Side-chain swaps in a minibinder against an HTH tetR-type protein

The target is an HTH tetR-type domain-containing protein from unclassified Chloroflexota.

Target sequence: MPKFSPTARRALVDERKTQILAAAAKVFAAKGYERATIAEIAKEAGIAEGSIYNYFKNKGDLLISLPRQAIQPPIQFISAMAAPSSPEEMLTNMVRTMLATLKKNSHIFRILLSALPSMTKQMKEQYLQQVILYAIGMVEVYFEKQIQQGVFRSDLNSAILARAFIGMFFPTVLLPEILQIEAAKMIDDEEAISTCVRIFLHGVMAEQPPKPKPRGKVPIE

Starting binder sequence: DDDLSPRDRAFQRRFPPPRPAGYDPEEADEEALEDPVFLAYAEALIAWRDAGDDGFPPELVRYVYGLYLFEMGPEAISYAQFRRLLRRLARA

Structure prediction before any mutation:
């Protein structure tokens, strides 16, 4: 039997994991995490129940793995941080990307929120690590760079700044989208993003940078 | 790995590399250099270096490896290998 390349084998495994996770999301959404069973997820995926255990340890592993398939890593911001852009433009684009991801996958985030009381301590730790890795970590790296370059004031902790920044958007754009509450959507997303980014930057920008000397100015005459 | 700073060694101990049975370091290097996930992250870091004067800031490389490790799971190369292959690609 011909041997698959390592990349082709990983792609096949990833496709099967994606199929199972999509089925799990449907069953969790319909019945809730507590009532859902591996047998029901296997039936929804069109596979044998035992086959799920080749990919996932248990029902909790399925729940915690849902974001992996739904959230794209913020890889585009790594290279974007290298390109010239204002902090306002960069932060606005980060939030727009987070909101777009949330809108595409709001059903997954609703499942995770509804399951929080049922999570073990280990599951909560894994969930927190995902939030730090995907939502907070990139913002923190960016803020550390701005502090080191003197663009942001140097008396602030970048880890706390990242959490404060993400926290500004939770009630204004993120939570209403997760809950799909129409009354909370009376605020335009772009206006909320622009307002919050401006408020944040006003608090963190270093005082005035040194002004360049006027060209051709002569102190005599 | 002997090239790692004390902070990089501490980072690697916290996130130990997966080591499947029959591991071959040269085969793993060749597989990673063809892996689109590794290449996407490595190319993003190289674009960072090429656009600025900072080289590869250690905190950025550790964060990016964390993303890579989370996406790859058991098929991930070690942090030491990631850094070595990153520097190899950066010279080409």
């Amino acid at each position: 039997m011909p041997k698959f390349s390592p990349t082709a084998r990983r792609a096949l495994v990833d496709e099967r994991k994606t199929q199972i996770l999509a089925a799990a999301a449907k069953v969790f959404a319909a019945k809730g995490y507590e009532r859902a069973t591996i047998a029901e997820i296997a039936k929804e995926a069109g596979i044998a129940e035992g086959s799920i255990y080749n990919y996932f340890k248990n029902k909790g592993d399925l729940l915690i793995s849902l974001p992996r398939q739904a959230i794209q890593p913020p890889i585009q911001f790594i290279s974007a941080m290298a390109a010239p852009s204002s902090p306002e433009e960069m932060l606005t684009n980060m939030v727009r990307t987070m909101l777009a991801t949330l809108k595409k996958n709001s059903h997954i985030f609703r499942i995770l929120l509804s399951a929080l009381p049922s999570m073990t301590k280990q599951m909560k730790e894994q969930y927190l690590q995902q939030v730090i890795l995907y939502a907070i970590g990139m913002v923190e790296v960016y803020f550390e760079k701005q502090i080191q370059q003197g663009v942001f004031r140097s008396d602030l902790n970048s880890a706390i700044l990242a959490r404060a920044f993400i926290g500004m958007f939770f009630p204004t754009v993120l939570l209403p989208e997760i809950l799909q509450i129409e009354a909370a959507k009376m605020i335009d997303d772009e206006e909320a993003i622009s307002t919050c980014v401006r408020i944040f930057l006003h608090g963190v920008m270093a005082e005035q940078p040194p002004k360049p000397k006027p060209r051709g100015k002569v102190p005599i005459e | 790995d002997d090239d790692l700073s004390p902070r990089d060694r501490a980072f690697q101990r916290r996130f130990p590399p997966p080591r499947p049975a029959g591991y071959d370091p040269e085969e793993a290097d060749e597989e990673a250099l063809e892996d689109p996930v590794f290449l996407a992250y490595a190319e993003a870091l190289i674009a960072w270096r090429d656009a600025g004067d900072d080289g590869f800031p250690p905190e950025l490389v550790r964060y990016v490896y964390g993303l890579y490790l989370f996406e790859m799971g058991p098929e991930a190369i070690s942090y030491a290998q990631f850094r070595r292959l990153l520097r190899r690609l950066a010279r080409a």

All structures and binding effects here are computed predictions, not experimental measurements.

Will the target be bound less tightly after the binder swaps p.Ala51Asp, p.Phe70Ile and p.Glu71Ala?

Prediction: Yes, far less tightly. In the starting design, which is the first baseline, binder Ala51 rests against target Ala82, Phe70 nestles among target Arg68, Gln130, Leu133 and Tyr134, and Glu71 grazes target Pro73. The mutant cannot be placed reliably on the target, and no single swap can be blamed.

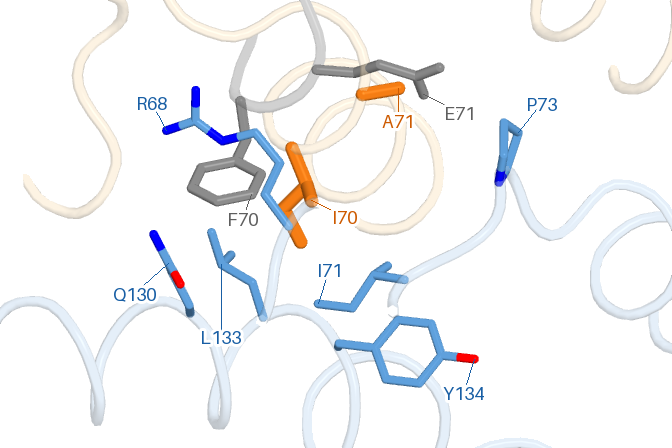
Binder swaps p.Phe70Ile and p.Glu71Ala, with old side chains gray, new ones orange and target residues, including Arg68, Pro73 and Tyr134, blue. Only one of the repeated predictions is pictured each time, with dashes for its possible hydrogen bonds; the discussion ignores those that don't recur across predictions.

Are p.Ala47Met, p.Phe70Gly and p.Glu71Asp likely to harm binding?

Prediction: Yes, likely very harmful. Binder Ala47 only skims target Ser79 and Ala82 in the baseline, and no dependable complex emerges afterward. Glycine removes the ring at 70 and may weaken the binder's fourth helix, though the other swaps could matter too.

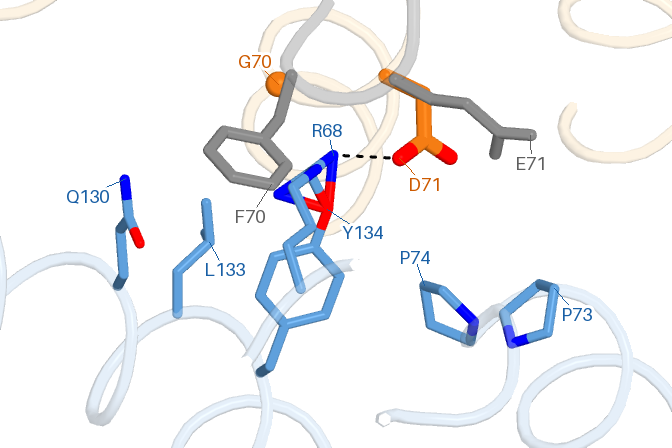
Swaps p.Phe70Gly and p.Glu71Asp with target Arg68, Pro73, Leu133 and Tyr134.

Is binding preserved in the p.Glu71Leu mutant?

Prediction: No, it is greatly reduced. This swap alone leaves the binding arrangement uncertain, which the glutamate's faint contact with target Pro73 does not explain. Both earlier mutants also replace binder Glu71, so their losses need not stem from Phe70.

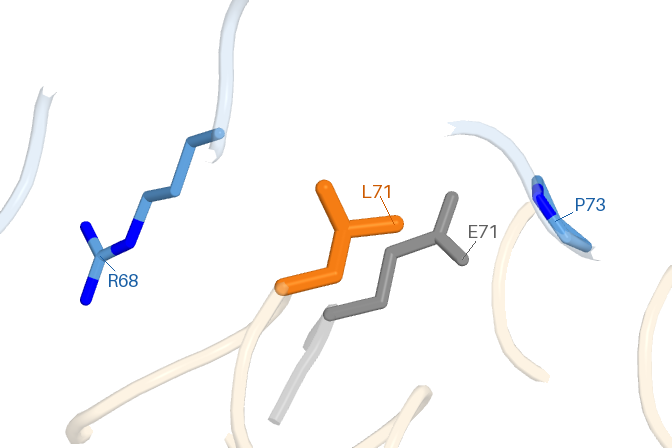
Swap p.Glu71Leu with target Arg68 and Pro73.

If you tried p.Phe70Tyr in the binder, what outcome would you anticipate?

Prediction: Essentially no change. Tyrosine keeps the ring against target Gln130, Leu133 and Tyr134. Packing with target Arg68 gives way to backbone hydrogen bonds from binder positions 70 and 71, apparently an even trade. The starting design remains the baseline.

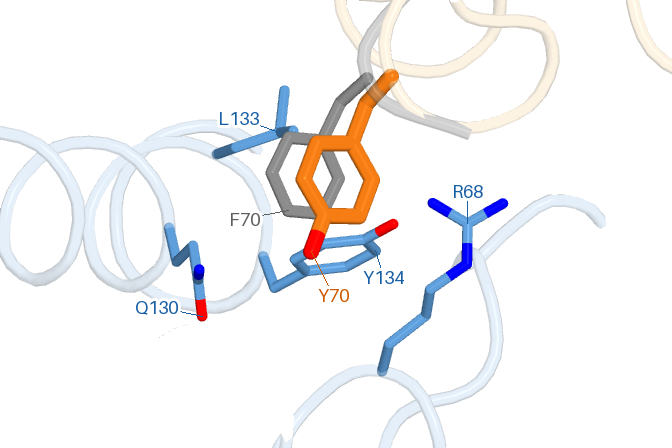
Swap p.Phe70Tyr with target Arg68, Gln130, Leu133 and Tyr134.

What verdict describes the binding consequence of p.Asp35Asn with p.Leu60Phe?

Prediction: Decline. Asp35, in a binder loop, forms a salt bridge with target Arg10 that neutral asparagine cannot reproduce. Binder Leu60 lightly contacts target Met81 and Val141, where a ring may be too bulky. With no trustworthy model of the mutant complex, either cause is tentative.

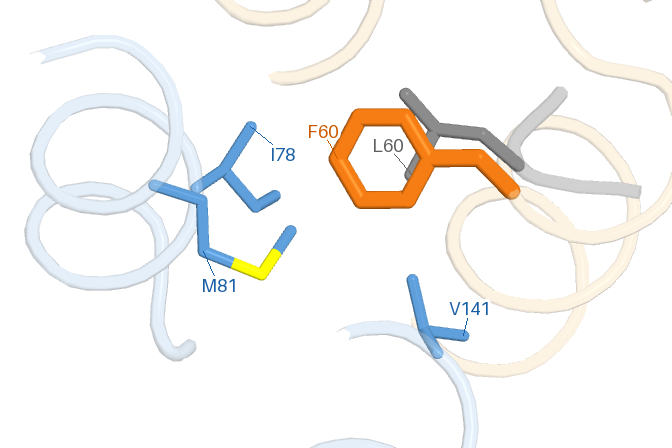
Swap p.Leu60Phe with target Ile78, Met81 and Val141.

Could p.Glu59Tyr cost the binder some of its grip?

Prediction: No, the grip tightens. Glutamate, on the binder's fourth helix, hardly reaches target Gln148, whereas tyrosine lies against target Val141 and Glu144. The ring probably helps by covering nonpolar surface, and removing a negative charge near Glu144 may help too. This mutant becomes the baseline.

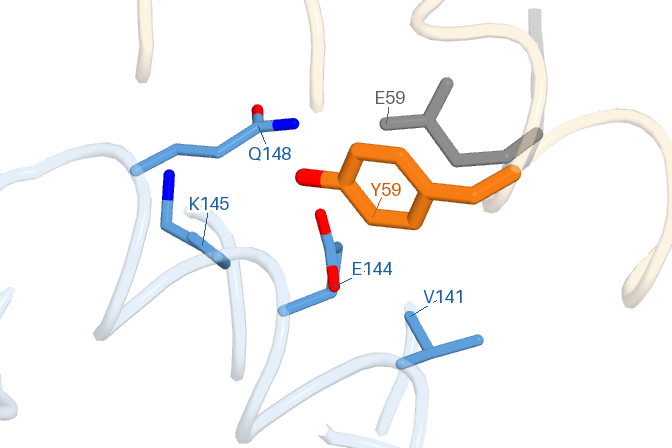
Swap p.Glu59Tyr with target Val141, Glu144, Lys145 and Gln148.

Will the target be held less tightly after p.Ala51Thr and p.Leu60Arg?

Prediction: Yes, much less tightly. Binder Ala51 meets target Ala82, and Leu60 borders target Ile78, Met81 and Val141. The mutant has no convincing bound position. Arginine's charge may suit those nonpolar neighbours poorly, while branched threonine is less favorable than alanine in a helix.

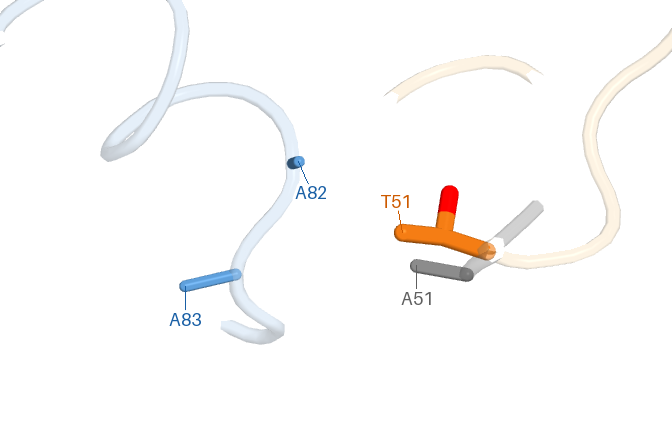
Swap p.Ala51Thr with target Ala82 and Ala83.

Are p.Ala40Leu, p.Trp48Phe and p.Gly66Lys likely to be harmful to binding?

Prediction: No, likely beneficial. On the binder's third helix, Leu40 presses against target Ile75, which alanine scarcely reaches, and Phe48 retains tryptophan's contacts with target Met81, Ala82 and Lys145. Binder Lys66, like the glycine, only brushes target Leu133, but may steady its helix. Elsewhere, binder Asp54 gains a hydrogen bond to target Gln149, and Tyr59 meets target Gln148. The credit cannot be divided, and all three swaps enter the baseline.

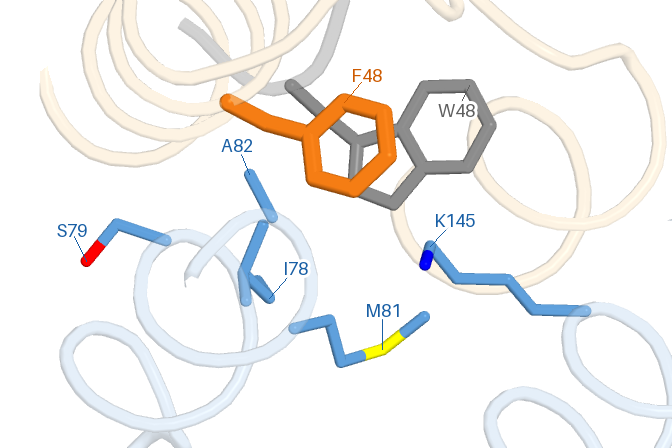
Swap p.Trp48Phe with target Met81, Ala82 and Lys145.

Is binding preserved with p.Leu67Lys and p.Phe70Leu?

Prediction: No, it falls sharply. Binder position 67 keeps target Pro74 and Tyr134 but loses Leu133, while position 70 loses target Leu133, Tyr134 and its hydrogen bond to Arg68. Binder Tyr63 also lets go of Leu133, so uncovering this hydrophobic target residue is a plausible cause.

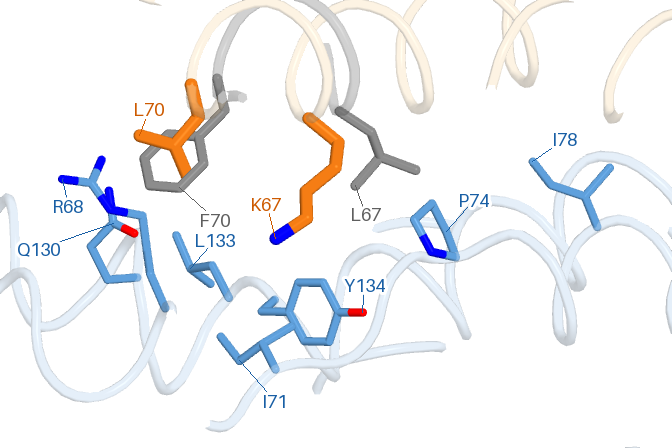
Swaps p.Leu67Lys and p.Phe70Leu with target Arg68, Pro74, Leu133 and Tyr134.

What would you anticipate for binding if you tried p.Leu60Tyr?

Prediction: A steep decline. Binder Leu60 sits against target Ile78 in this baseline. Tyrosine keeps that contact, hydrogen bonds to the Ile78 backbone and adds packing with target Met81 and Val141. These gains do not explain the loss, but mutants with phenylalanine or arginine here also suffer, suggesting limited room.

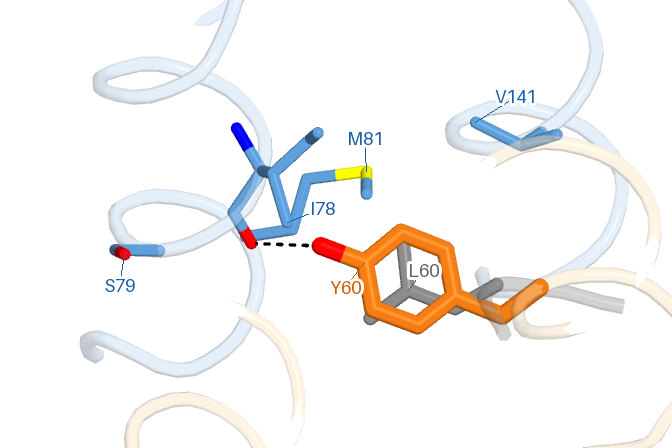
Swap p.Leu60Tyr with target Ile78, Met81 and Val141.

What do p.Ala47Leu, p.Phe48Met and p.Tyr63Leu mean for binding?

Prediction: Decline, and a large one. Binder Tyr63 lies across target Leu133, Gly137, Met138 and Val141, hydrogen bonding to the backbone of Leu133 and Met138. Leucine cannot make those bonds and instead meets target Glu140, Val141 and Glu144. Binder Leu47 gains target Ala82, while Met48 trades it for Val141. The binder shifts, and its Leu40 and Tyr41 leave target Ile75. Losing Tyr63 may drive this, though it is not changed alone.

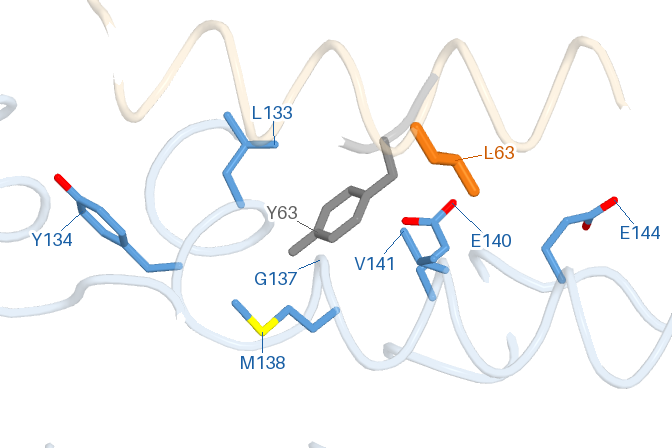
Swap p.Tyr63Leu with target Leu133, Gly137, Met138 and Glu140.

Could p.Pro16Ala and p.Phe48Tyr loosen the binder's grip?

Prediction: No, it tightens. Binder Tyr48 fits against target Ile78, Met81 and Ala82 and hydrogen bonds to target Lys145. Binder Asp54 exchanges its bond with target Gln149 for a salt bridge to that lysine, and Tyr59 leaves target Gln148. The new hydroxyl is a plausible contributor, but binder loop position 16, with no lasting target contact before or after, could act indirectly. Both swaps join the baseline.

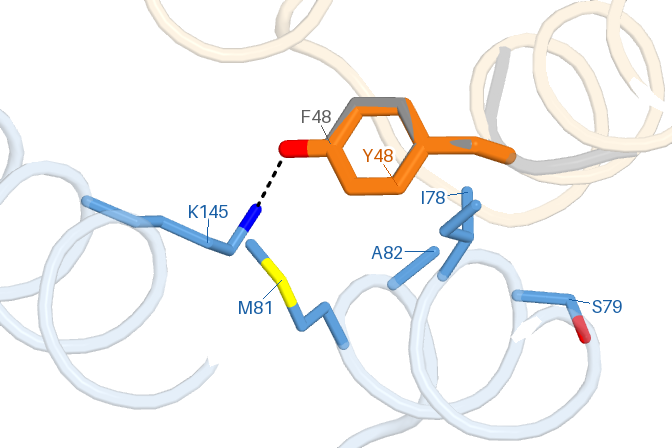
Swap p.Phe48Tyr with target Ile78, Met81, Ala82 and Lys145.

Will the target be bound less tightly after p.Glu34Gly, p.Ala51Glu and p.Tyr63Leu?

Prediction: Yes, far less tightly. Binder Glu34 and Ala51 make only marginal contact with target Thr7 and Ala82, respectively, so removing the well-embedded Tyr63 is again a suspect. The mutant's placement is too uncertain to confirm this.

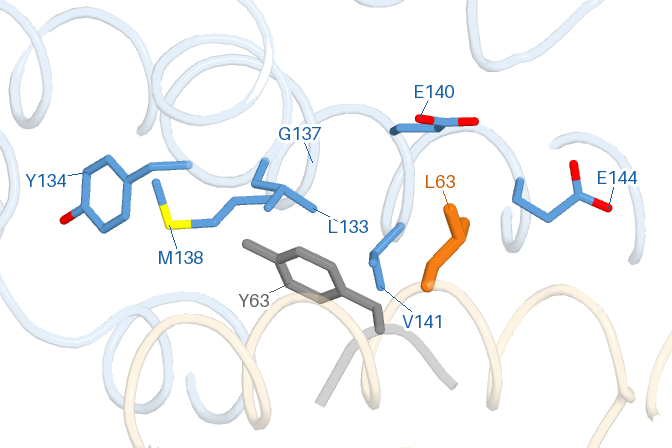
Swap p.Tyr63Leu with target Leu133, Gly137, Met138 and Val141.

Is combining p.Tyr23Phe, p.Tyr41Phe and p.Tyr63Arg likely to harm binding?

Prediction: Yes, likely severely. Binder Arg63 forms a salt bridge with target Glu140 and still touches Val141, but tyrosine's hydrogen bonds to the target backbone vanish and the binder moves. Binder Phe41 keeps target Ile75 but loses Pro73, and position 23 has no stable contact either way. New links from binder Glu71 to target Arg68 and Tyr134 apparently fail to compensate.

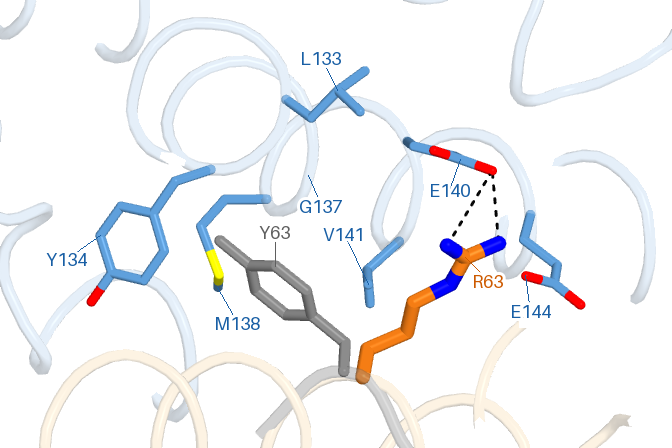
Swap p.Tyr63Arg with target Leu133, Met138, Glu140 and Val141.

Is binding preserved in the mutant carrying p.Tyr48Phe, p.Tyr63Arg and p.Glu75Leu?

Prediction: No, it is much reduced. Binder Arg63 again pairs with target Glu140 at the expense of tyrosine's close fit. Binder Phe48 still touches target Lys145 but cannot hydrogen bond to it, and Leu75 replaces a salt bridge to target Arg10 with simple packing. Each loss may contribute.

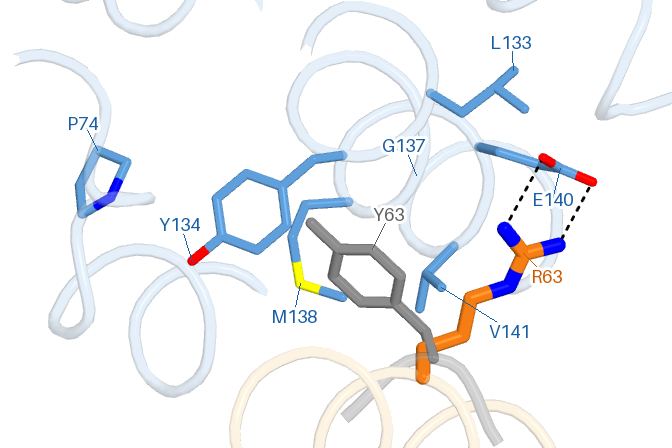
Swap p.Tyr63Arg with target Pro74, Gly137, Glu140 and Val141.

If you tried p.Leu40Arg with p.Leu67Glu, what would you expect for binding?

Prediction: A decline. Binder Arg40 still leans on target Ile75. Binder Glu67 keeps target Pro74 and Tyr134 and gains a salt bridge with Arg68, but both it and binder Tyr63 lose target Leu133. This echoes the lysine mutant and suggests that neither charge suits position 67.

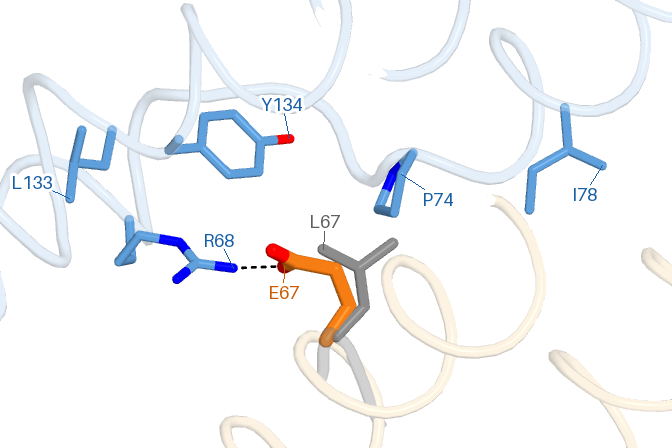
Swap p.Leu67Glu with target Arg68, Pro74, Leu133 and Tyr134.

Which word sums up the effect of p.Tyr48Lys and p.Glu75Thr on binding?

Prediction: Decline. Binder Lys48 keeps target Ile78 and Ala82 but loses Met81 and Lys145, perhaps because like charges repel. Binder Asp54 loses its salt bridge to Lys145 as well, and short, neutral Thr75 no longer engages target Arg10. The baseline stands.

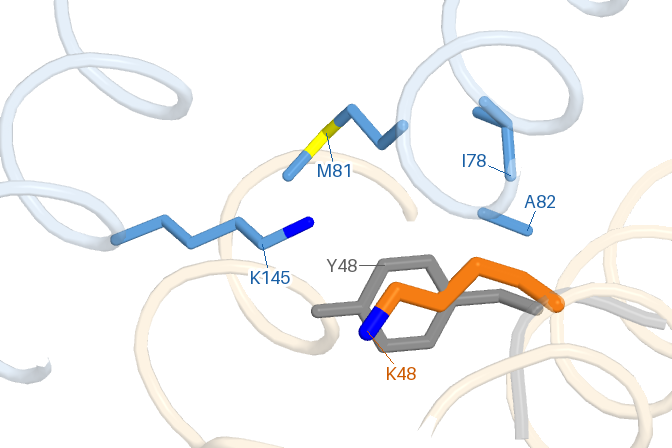
Swap p.Tyr48Lys with target Ile78, Met81, Ala82 and Lys145.

The best design overall carries p.Pro16Ala, p.Ala40Leu, p.Trp48Tyr, p.Glu59Tyr and p.Gly66Lys. It is predicted to bind far better than the start, with a confidently modelled interface.

Final binder sequence: DDDLSPRDRAFQRRFAPPRPAGYDPEEADEEALEDPVFLLYAEALIAYRDAGDDGFPPYLVRYVYKLYLFEMGPEAISYAQFRRLLRRLARA

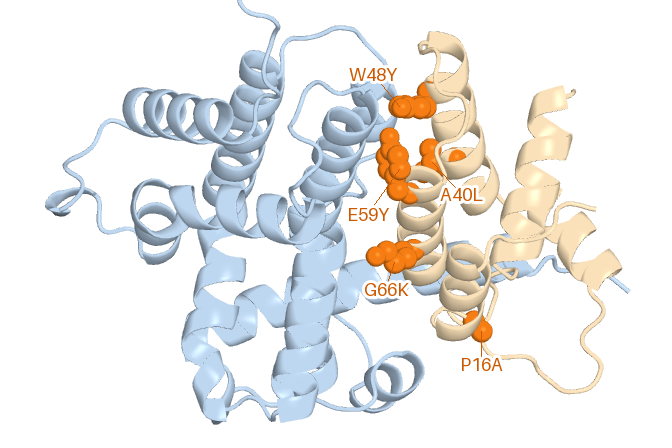
The final complex, with the target pale blue, the binder pale orange and side chains that differ from the start as orange spheres.

Against this target, the predictions favor aromatic and nonpolar side chains along the binder's fourth helix: tyrosine at 59 against target Val141 and Glu144, tyrosine at 63 bonding to the backbone of target Leu133 and Met138, and leucine at 67 with phenylalanine or tyrosine at 70 covering target Leu133 and Tyr134. On the third helix they favor Leu40 and Tyr41 against target Ile75, and an aromatic residue at 48, preferably tyrosine, beside target Met81 and Lys145. Binder Ala44 and Val64, never varied, meet target Ile78. Acidic binder loops complete the interface, with Asp35 and Glu75 pairing with target Arg10 and Asp54 with target Lys145.

The predictions disfavor enlarging binder Leu60 or replacing Glu71, each supported by a lone swap. On the weaker evidence of combined swaps, they also disfavor enlarging Ala51, putting a charge at 67 or lysine at 48, and giving up the rings at 63 and 70, even when a new salt bridge appears.